# A nanobody interface on an HxlR-type domain

The target is a bacterial protein containing an HxlR-type helix-turn-helix domain, and the binder is a 119-residue nanobody, numbered sequentially along its chain.

Target sequence: MKQSILCPKFEKAVSLLSQRWTALVIYQMLESPQRFGEIQAAIGISGKVLSDRLKDMEQEELIKRDVYPETPVVIEYSLTEKGRSLETVLRDIENWSQDWIEIDRQSETGS

Starting nanobody: EVQLVESGGGLVQPGGSLRLSCAASGFTFDDDVMSWVRQAPGKGLEWVSYIDDYRGTINYADSVKGRFTISRDNSKNTLYLQMNSLRAEDTASYYCARLDEFEGDRVVWGQGTLVTVSS

Predicted complex (target, then binder):
């Protein structure tokens, strides 16, 4: 019988951040609200995958989708307070990666 | 090709009603935002209403709230604007527009239909 010693909240947080693209989408929104096409272009994700990810992230209350009554209407995605609170977590991951992740030197010149 | 064609405009007396239609072709309504925008003679564009299929939400400009109703019939691929209690200031060309986020935030406009509210 399997025994878990991990806090259920921690397990859920790790699961959430491990979902493909989630961290990159949050990172893209740290500076400003983004339109769908801006996120897609920045991280190179297919439209179908991005749509599904944004719906999941909105359900988790990490982001919000706002429709502005302009001519024509404008849709923007932005971080909620909950989503923005992950900034320090992502910055720590980034900092750790600068110290410990190595890129293959065989491709140093790109040739 | 995606096309939007408005119809149902015309001359109507103050207090009257009209129903505008916006027939869509070249796509199926799906998780898009459809809107109505109007332009009074010599004026800029004014947003009137939108229907957001993703959230199932509807919104109206304050100037038309309670008098106009936006709706869509997905089986007919058509957007509607029911306009009641029309006033002279509602005189304008009415345009429908579709925002498709998944096509690079592309907006498609119809050609417009003229509504004239006059005695």

The target's site spans a helical flank (F36, G37, G47, S51, K55, E58), a strand face (R65, V67, I75, Y77) and the loop between the strands, including P69 to V73. All structures and binding effects here are computed and would need confirming by experiment. Each variant is built on the running best, initially the starting nanobody, and compared with it.

## The strand face and its borders

With V33I and Y50F, the binder is predicted to hold the target more loosely. In CDR1, I33 keeps valine's contacts with target V73 and I75 and adds V67, while F50 in CDR2 covers V67 and V73 as tyrosine does. The contacts leave the decline unexplained, though crowding or the missing hydroxyl could contribute.

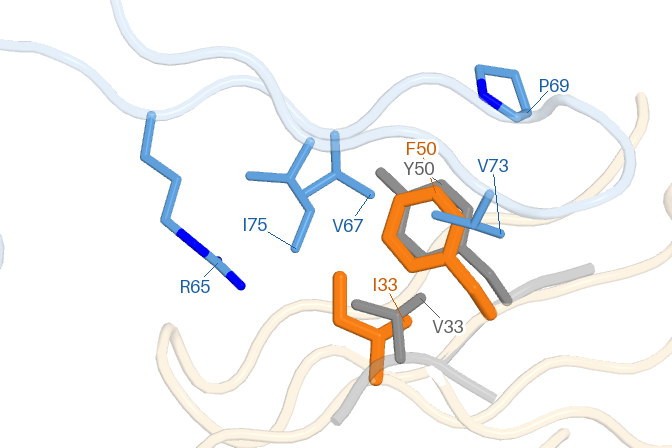
V33I and Y50F near target V67, V73 and I75, with old side chains gray, new ones orange and target residues blue. Throughout, dashed lines are the polar contacts of just the one model drawn; the discussion ignores those that don't recur across predictions.

For E101M and D105T in CDR3, the computed verdict is unfavorable. E101 forms a salt bridge with target R65, hydrogen-bonds to Y77 and packs against F36 and I75, whereas methionine only grazes the surface. T105 loses aspartate's contact with target R35 and its hydrogen bond to the G37 backbone. A new contact between binder F102 and target K48 apparently cannot replace these polar anchors.

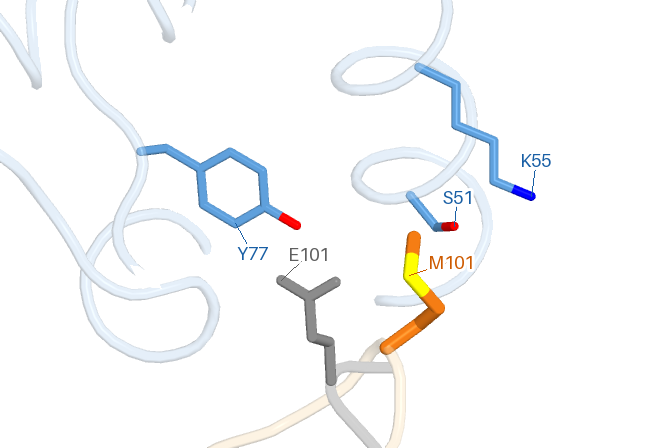
E101M near target S51, K55 and Y77, with the old binder laid onto the new pose.

The binder bearing Y50M and D52E falls far below the running best in the prediction. M50 retains target V67 but loses V73, while E52 preserves the salt bridge to target R65. A flexible chain may cover this face less well than a ring, and the longer acid may fit awkwardly.

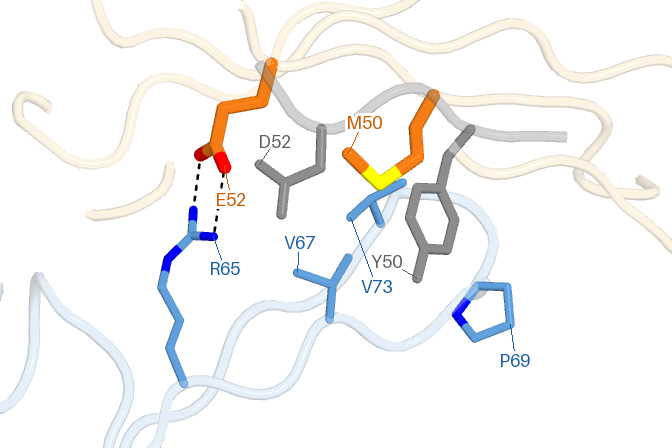
Y50M and D52E beside target R65, V67 and V73.

With S35G and R55Y, predicted binding is far weaker. Beforehand, binder S35 brushes target V73, and binder R55 pairs with E58 and hydrogen-bonds to the R65 backbone. The variant cannot be placed confidently on the target, so its contacts offer no explanation and neither swap can be singled out.

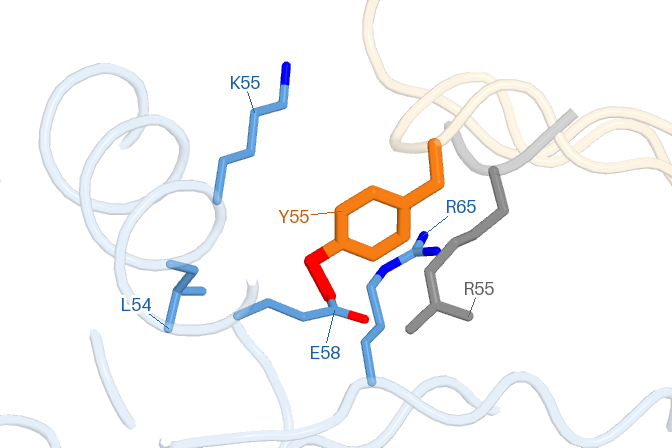
R55Y near target K55, E58 and R65.

## The helical flank and the CDR loops

Turning to S35D and F102H, the computed verdict is neutral. Binder D35 makes fuller contact with target V73, and H102 keeps F36 while exchanging S51 for G47. Framework residue W109 loses target T71. These small gains and losses may cancel.

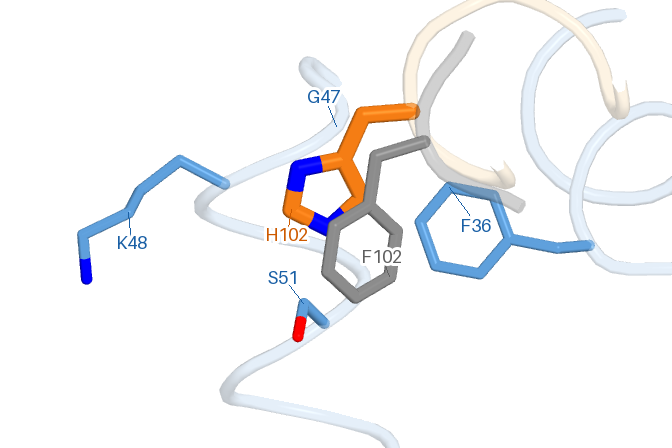
F102H among target F36, G47, K48 and S51.

The binder carrying D31E and E101D is predicted to underperform the running best. E31 keeps the salt bridge to target K55. The shorter D101 retains F36 and Y77 but no longer reaches R65 or I75, and neighboring F102 comes off target F36. Reach, as well as charge, seems to matter at 101.

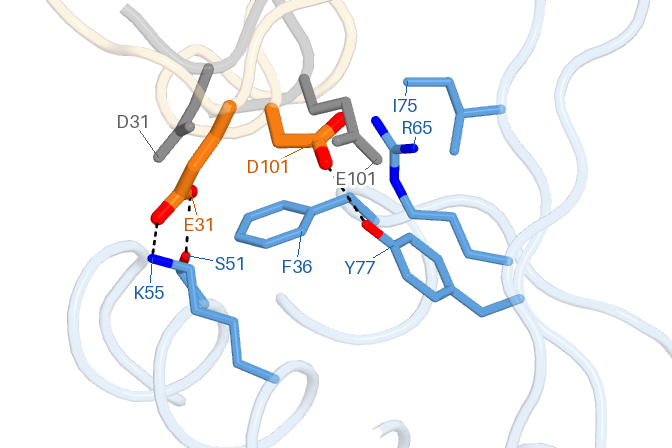
E101D and D31E with target F36, K55, R65, I75 and Y77.

With D31N and F102E, the binder is predicted to bind more tightly, and this variant becomes the running best. N31 gives up the salt bridge and merely skims target K55. E102 leaves F36 and lies against G47 and S51. An acid may suit this polar spot near target K48 better than a phenyl ring, although no salt bridge appears and both swaps change at once.

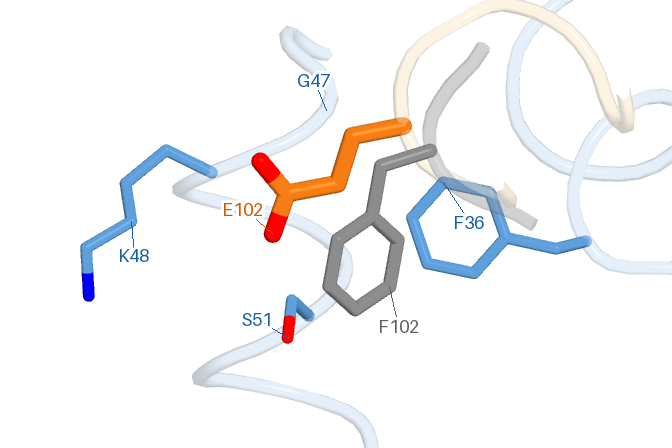
F102E beside target F36, G47, K48 and S51.

For D53L and L99T, the predicted effect is unfavorable. Binder position 53, in CDR2, has no stable target contact with either residue. In CDR3, T99 keeps target I75 but loses V73, while binder E101 regains an R65 salt bridge that the running best lacks. Reduced packing or an indirect effect on CDR2 could be responsible.

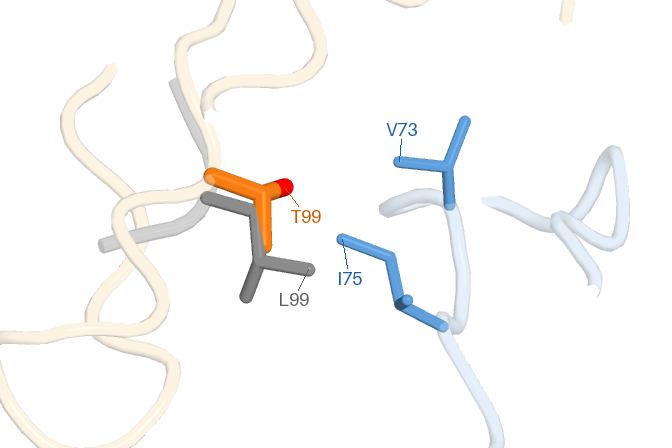
L99T facing target V73 and I75.

The binder bearing N31D and E102G performs like the running best in the model, so neither swap is retained. D31 restores the bridge to target K55, and G102 trades G47 and S51 for glancing contact with F36 and Q40. Binder R55 also sits close to the like-charged target R65. Since this variant differs from the start only at 102, shedding phenylalanine may matter more than gaining glutamate.

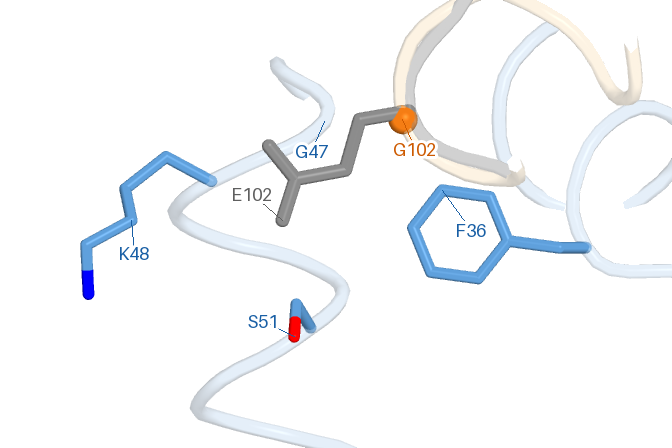
E102G near target F36, G47, K48 and S51.

## The target loop and the surrounding rim

With D105Y and V107K, the binder is expected to bind much more loosely. Y105 exchanges aspartate's hold on target F36 and the G37 backbone for R35 and a hydrogen bond to the I75 backbone. K107 still meets target P72, but brings charge to a nonpolar contact. Although E101 bridges to R65, binder V33 loses I75 and E102 loses G47, suggesting a shifted fit.

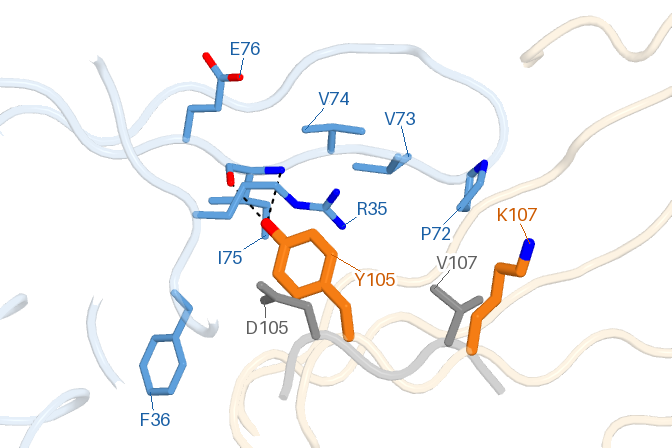
D105Y and V107K near target R35, F36, P72 and I75.

Considering Y50R and G104Q, the computed verdict is strongly unfavorable. R50 touches target V67 and hydrogen-bonds to its backbone but abandons V73, while Q104, like glycine, stays peripheral near Q40. Again E101 gains R65 as V33 loses I75 and E102 loses G47. A charged chain is plausibly a poor cover for two valines.

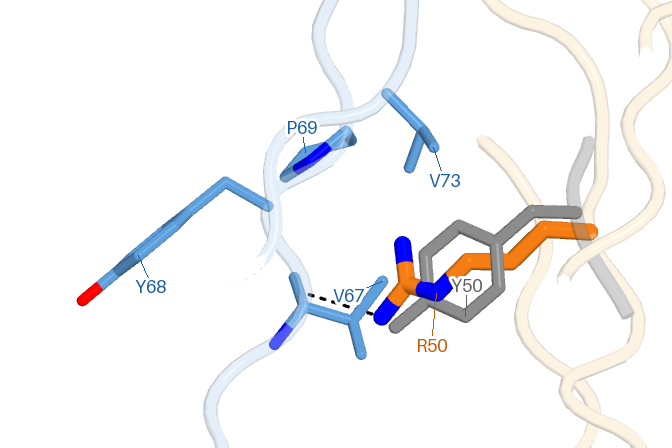
Y50R beside target V67, P69 and V73.

The binder carrying R55S and D100I outperforms the running best in the prediction and takes its place. S55 surrenders the salt bridge to target E58 and only brushes R65, while CDR3 position 100 has no lasting target contact before or after. The contacts do not explain the gain. Removing a positive charge near target R65 may help, as may an indirect effect of I100 on its loop.

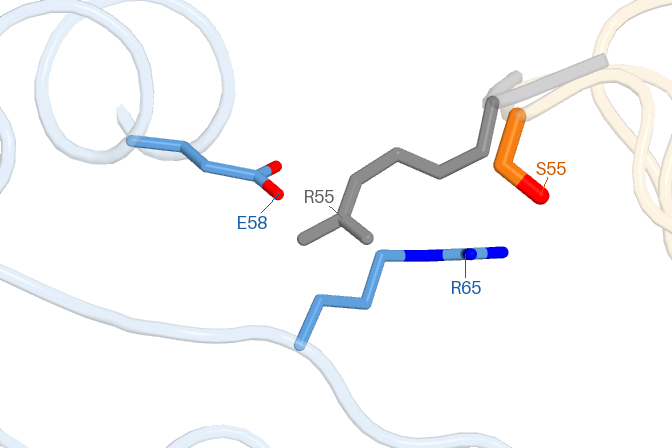
R55S near target E58 and R65.

With T28I and L99T, predicted binding is about unchanged, and the running best stands. Binder position 28 stays off the target, and T99 contacts I75, which is by now leucine's only partner. New hydrogen bonds join binder N31 to target S51 and R65, and Y50 to the V67 backbone, without net benefit. Threonine may be tolerable here because there is no V73 contact left to lose.

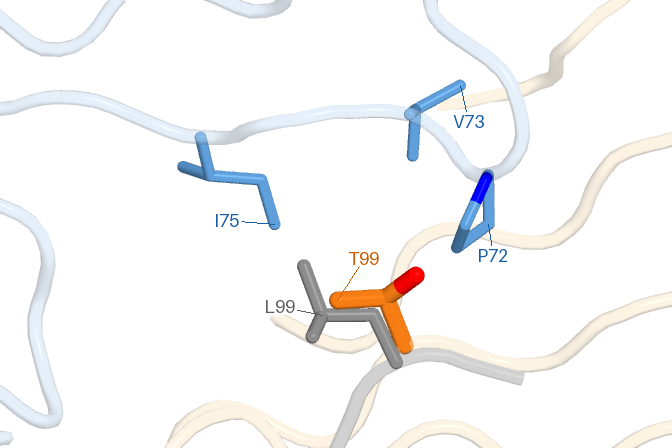
L99T with target P72, V73 and I75.

## CDR2 and the hydrophobic center

For Y54F and S55I, the modelled verdict is unfavorable. F54 still packs against target K55 and R65 and adds L54, but cannot make tyrosine's hydrogen bond to E58, which I55 only grazes. Binder E101 gains R65, and the F36 contact passes from D105 to E102. The missing hydroxyl is a likely cost, though it is not isolated.

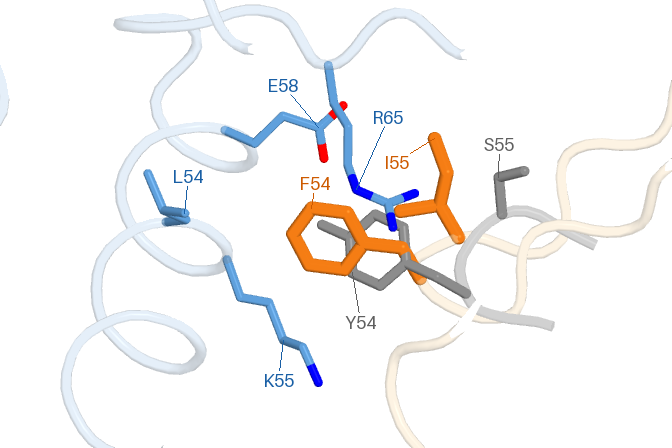
Y54F and S55I beside target L54, K55, E58 and R65.

The binder bearing V33P and V107I is predicted to trail the running best by a wide margin. P33 keeps target V73 and I75, and I107 keeps P72, yet binder Y50 loses V73 and W109 loses T71. Proline may distort the backbone, or the larger isoleucine may displace the target loop.

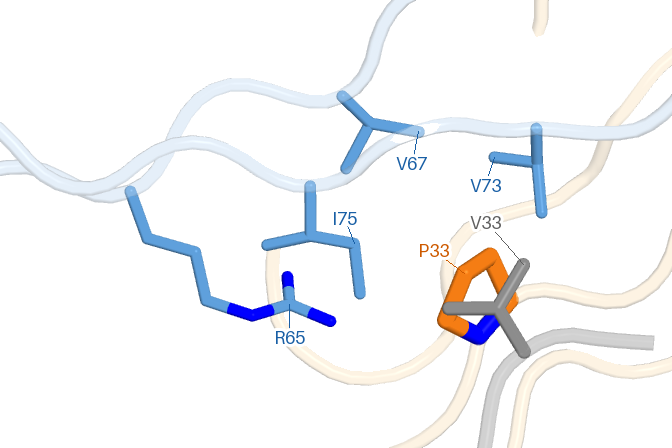
V33P facing target V67, V73 and I75.

With D52F and L99F, the binder is expected to hold the target far more loosely. F52 replaces the salt bridge to target R65 with packing on R65, V67 and I75, and F99 reaches V73 as well as I75. Meanwhile binder V33 loses I75, Y50 loses V73 and D105 loses F36. The rings seem to crowd out existing contacts while depriving R65 of its charged partner.

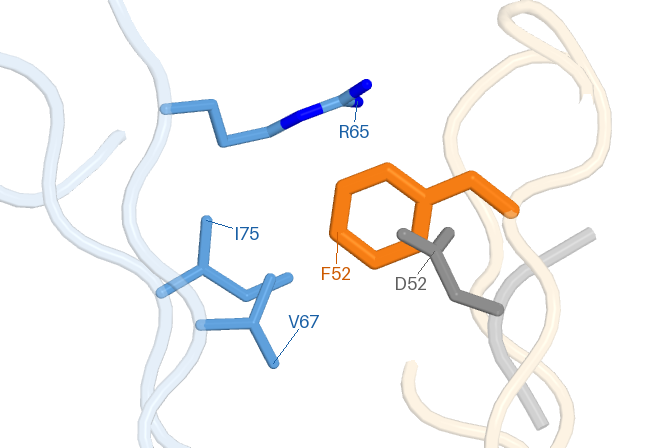
D52F against target R65, V67 and I75.

Looking at N31D and S55Y, the computed verdict is neutral, and the swaps are not kept. D31 recovers the bridge to target K55, while Y55 hydrogen-bonds to E58 and packs against E58 and R65. These exposed interactions may barely repay the water they displace. Tyrosine at 55 is evidently tolerable in this setting.

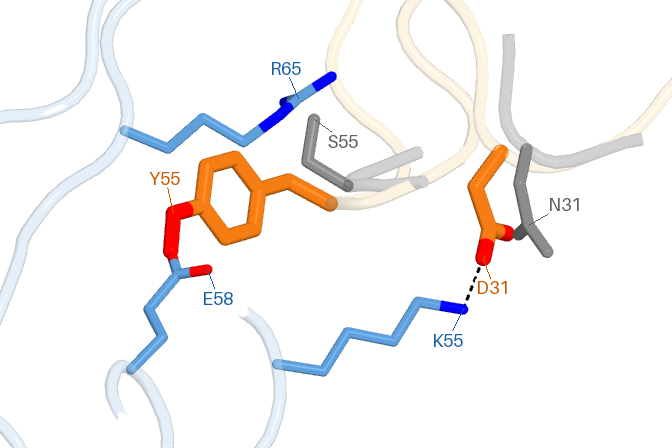
S55Y and N31D near target K55, E58 and R65.

## The whole interface

The overall best carries D31N, R55S, D100I and F102E. It has a confidently modelled interface and is predicted to bind far better than the start.

Final nanobody: EVQLVESGGGLVQPGGSLRLSCAASGFTFDNDVMSWVRQAPGKGLEWVSYIDDYSGTINYADSVKGRFTISRDNSKNTLYLQMNSLRAEDTASYYCARLIEEEGDRVVWGQGTLVTVSS

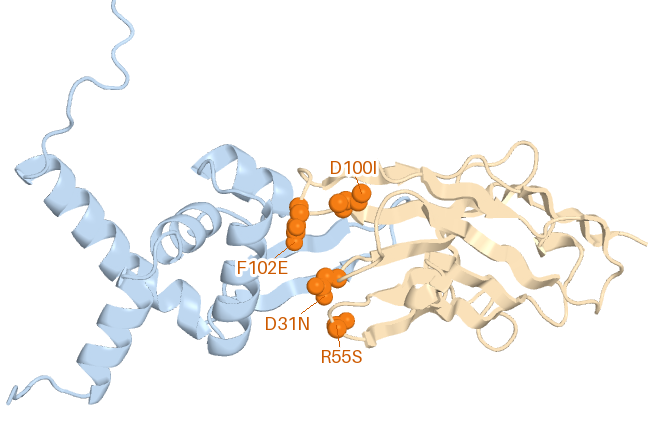
The final complex, with the target pale blue, the binder pale orange and side chains that differ from the start as orange spheres.

The predictions favor a snug nonpolar center, with binder V33, Y50 and L99 covering target V67, V73 and I75. Binder V37, L45, W47, V107 and W109 cradle the target loop at P69, T71 and P72. Around these, the favored polar anchors are a short acid at 52 for target R65, tyrosine at 54 for E58, glutamate at 101 for Y77 and aspartate at 105 for the G37 backbone.

The rim appears more forgiving: glutamate or glycine serves at binder 102, serine or tyrosine at 55, and salt bridges from 31 and 55 seem dispensable. Because the swaps come in pairs, most individual preferences remain inferences. On that basis, the predictions argue against extra bulk in the center, proline at 33, positive charge at 50 or 107, and removing or resizing the polar anchors.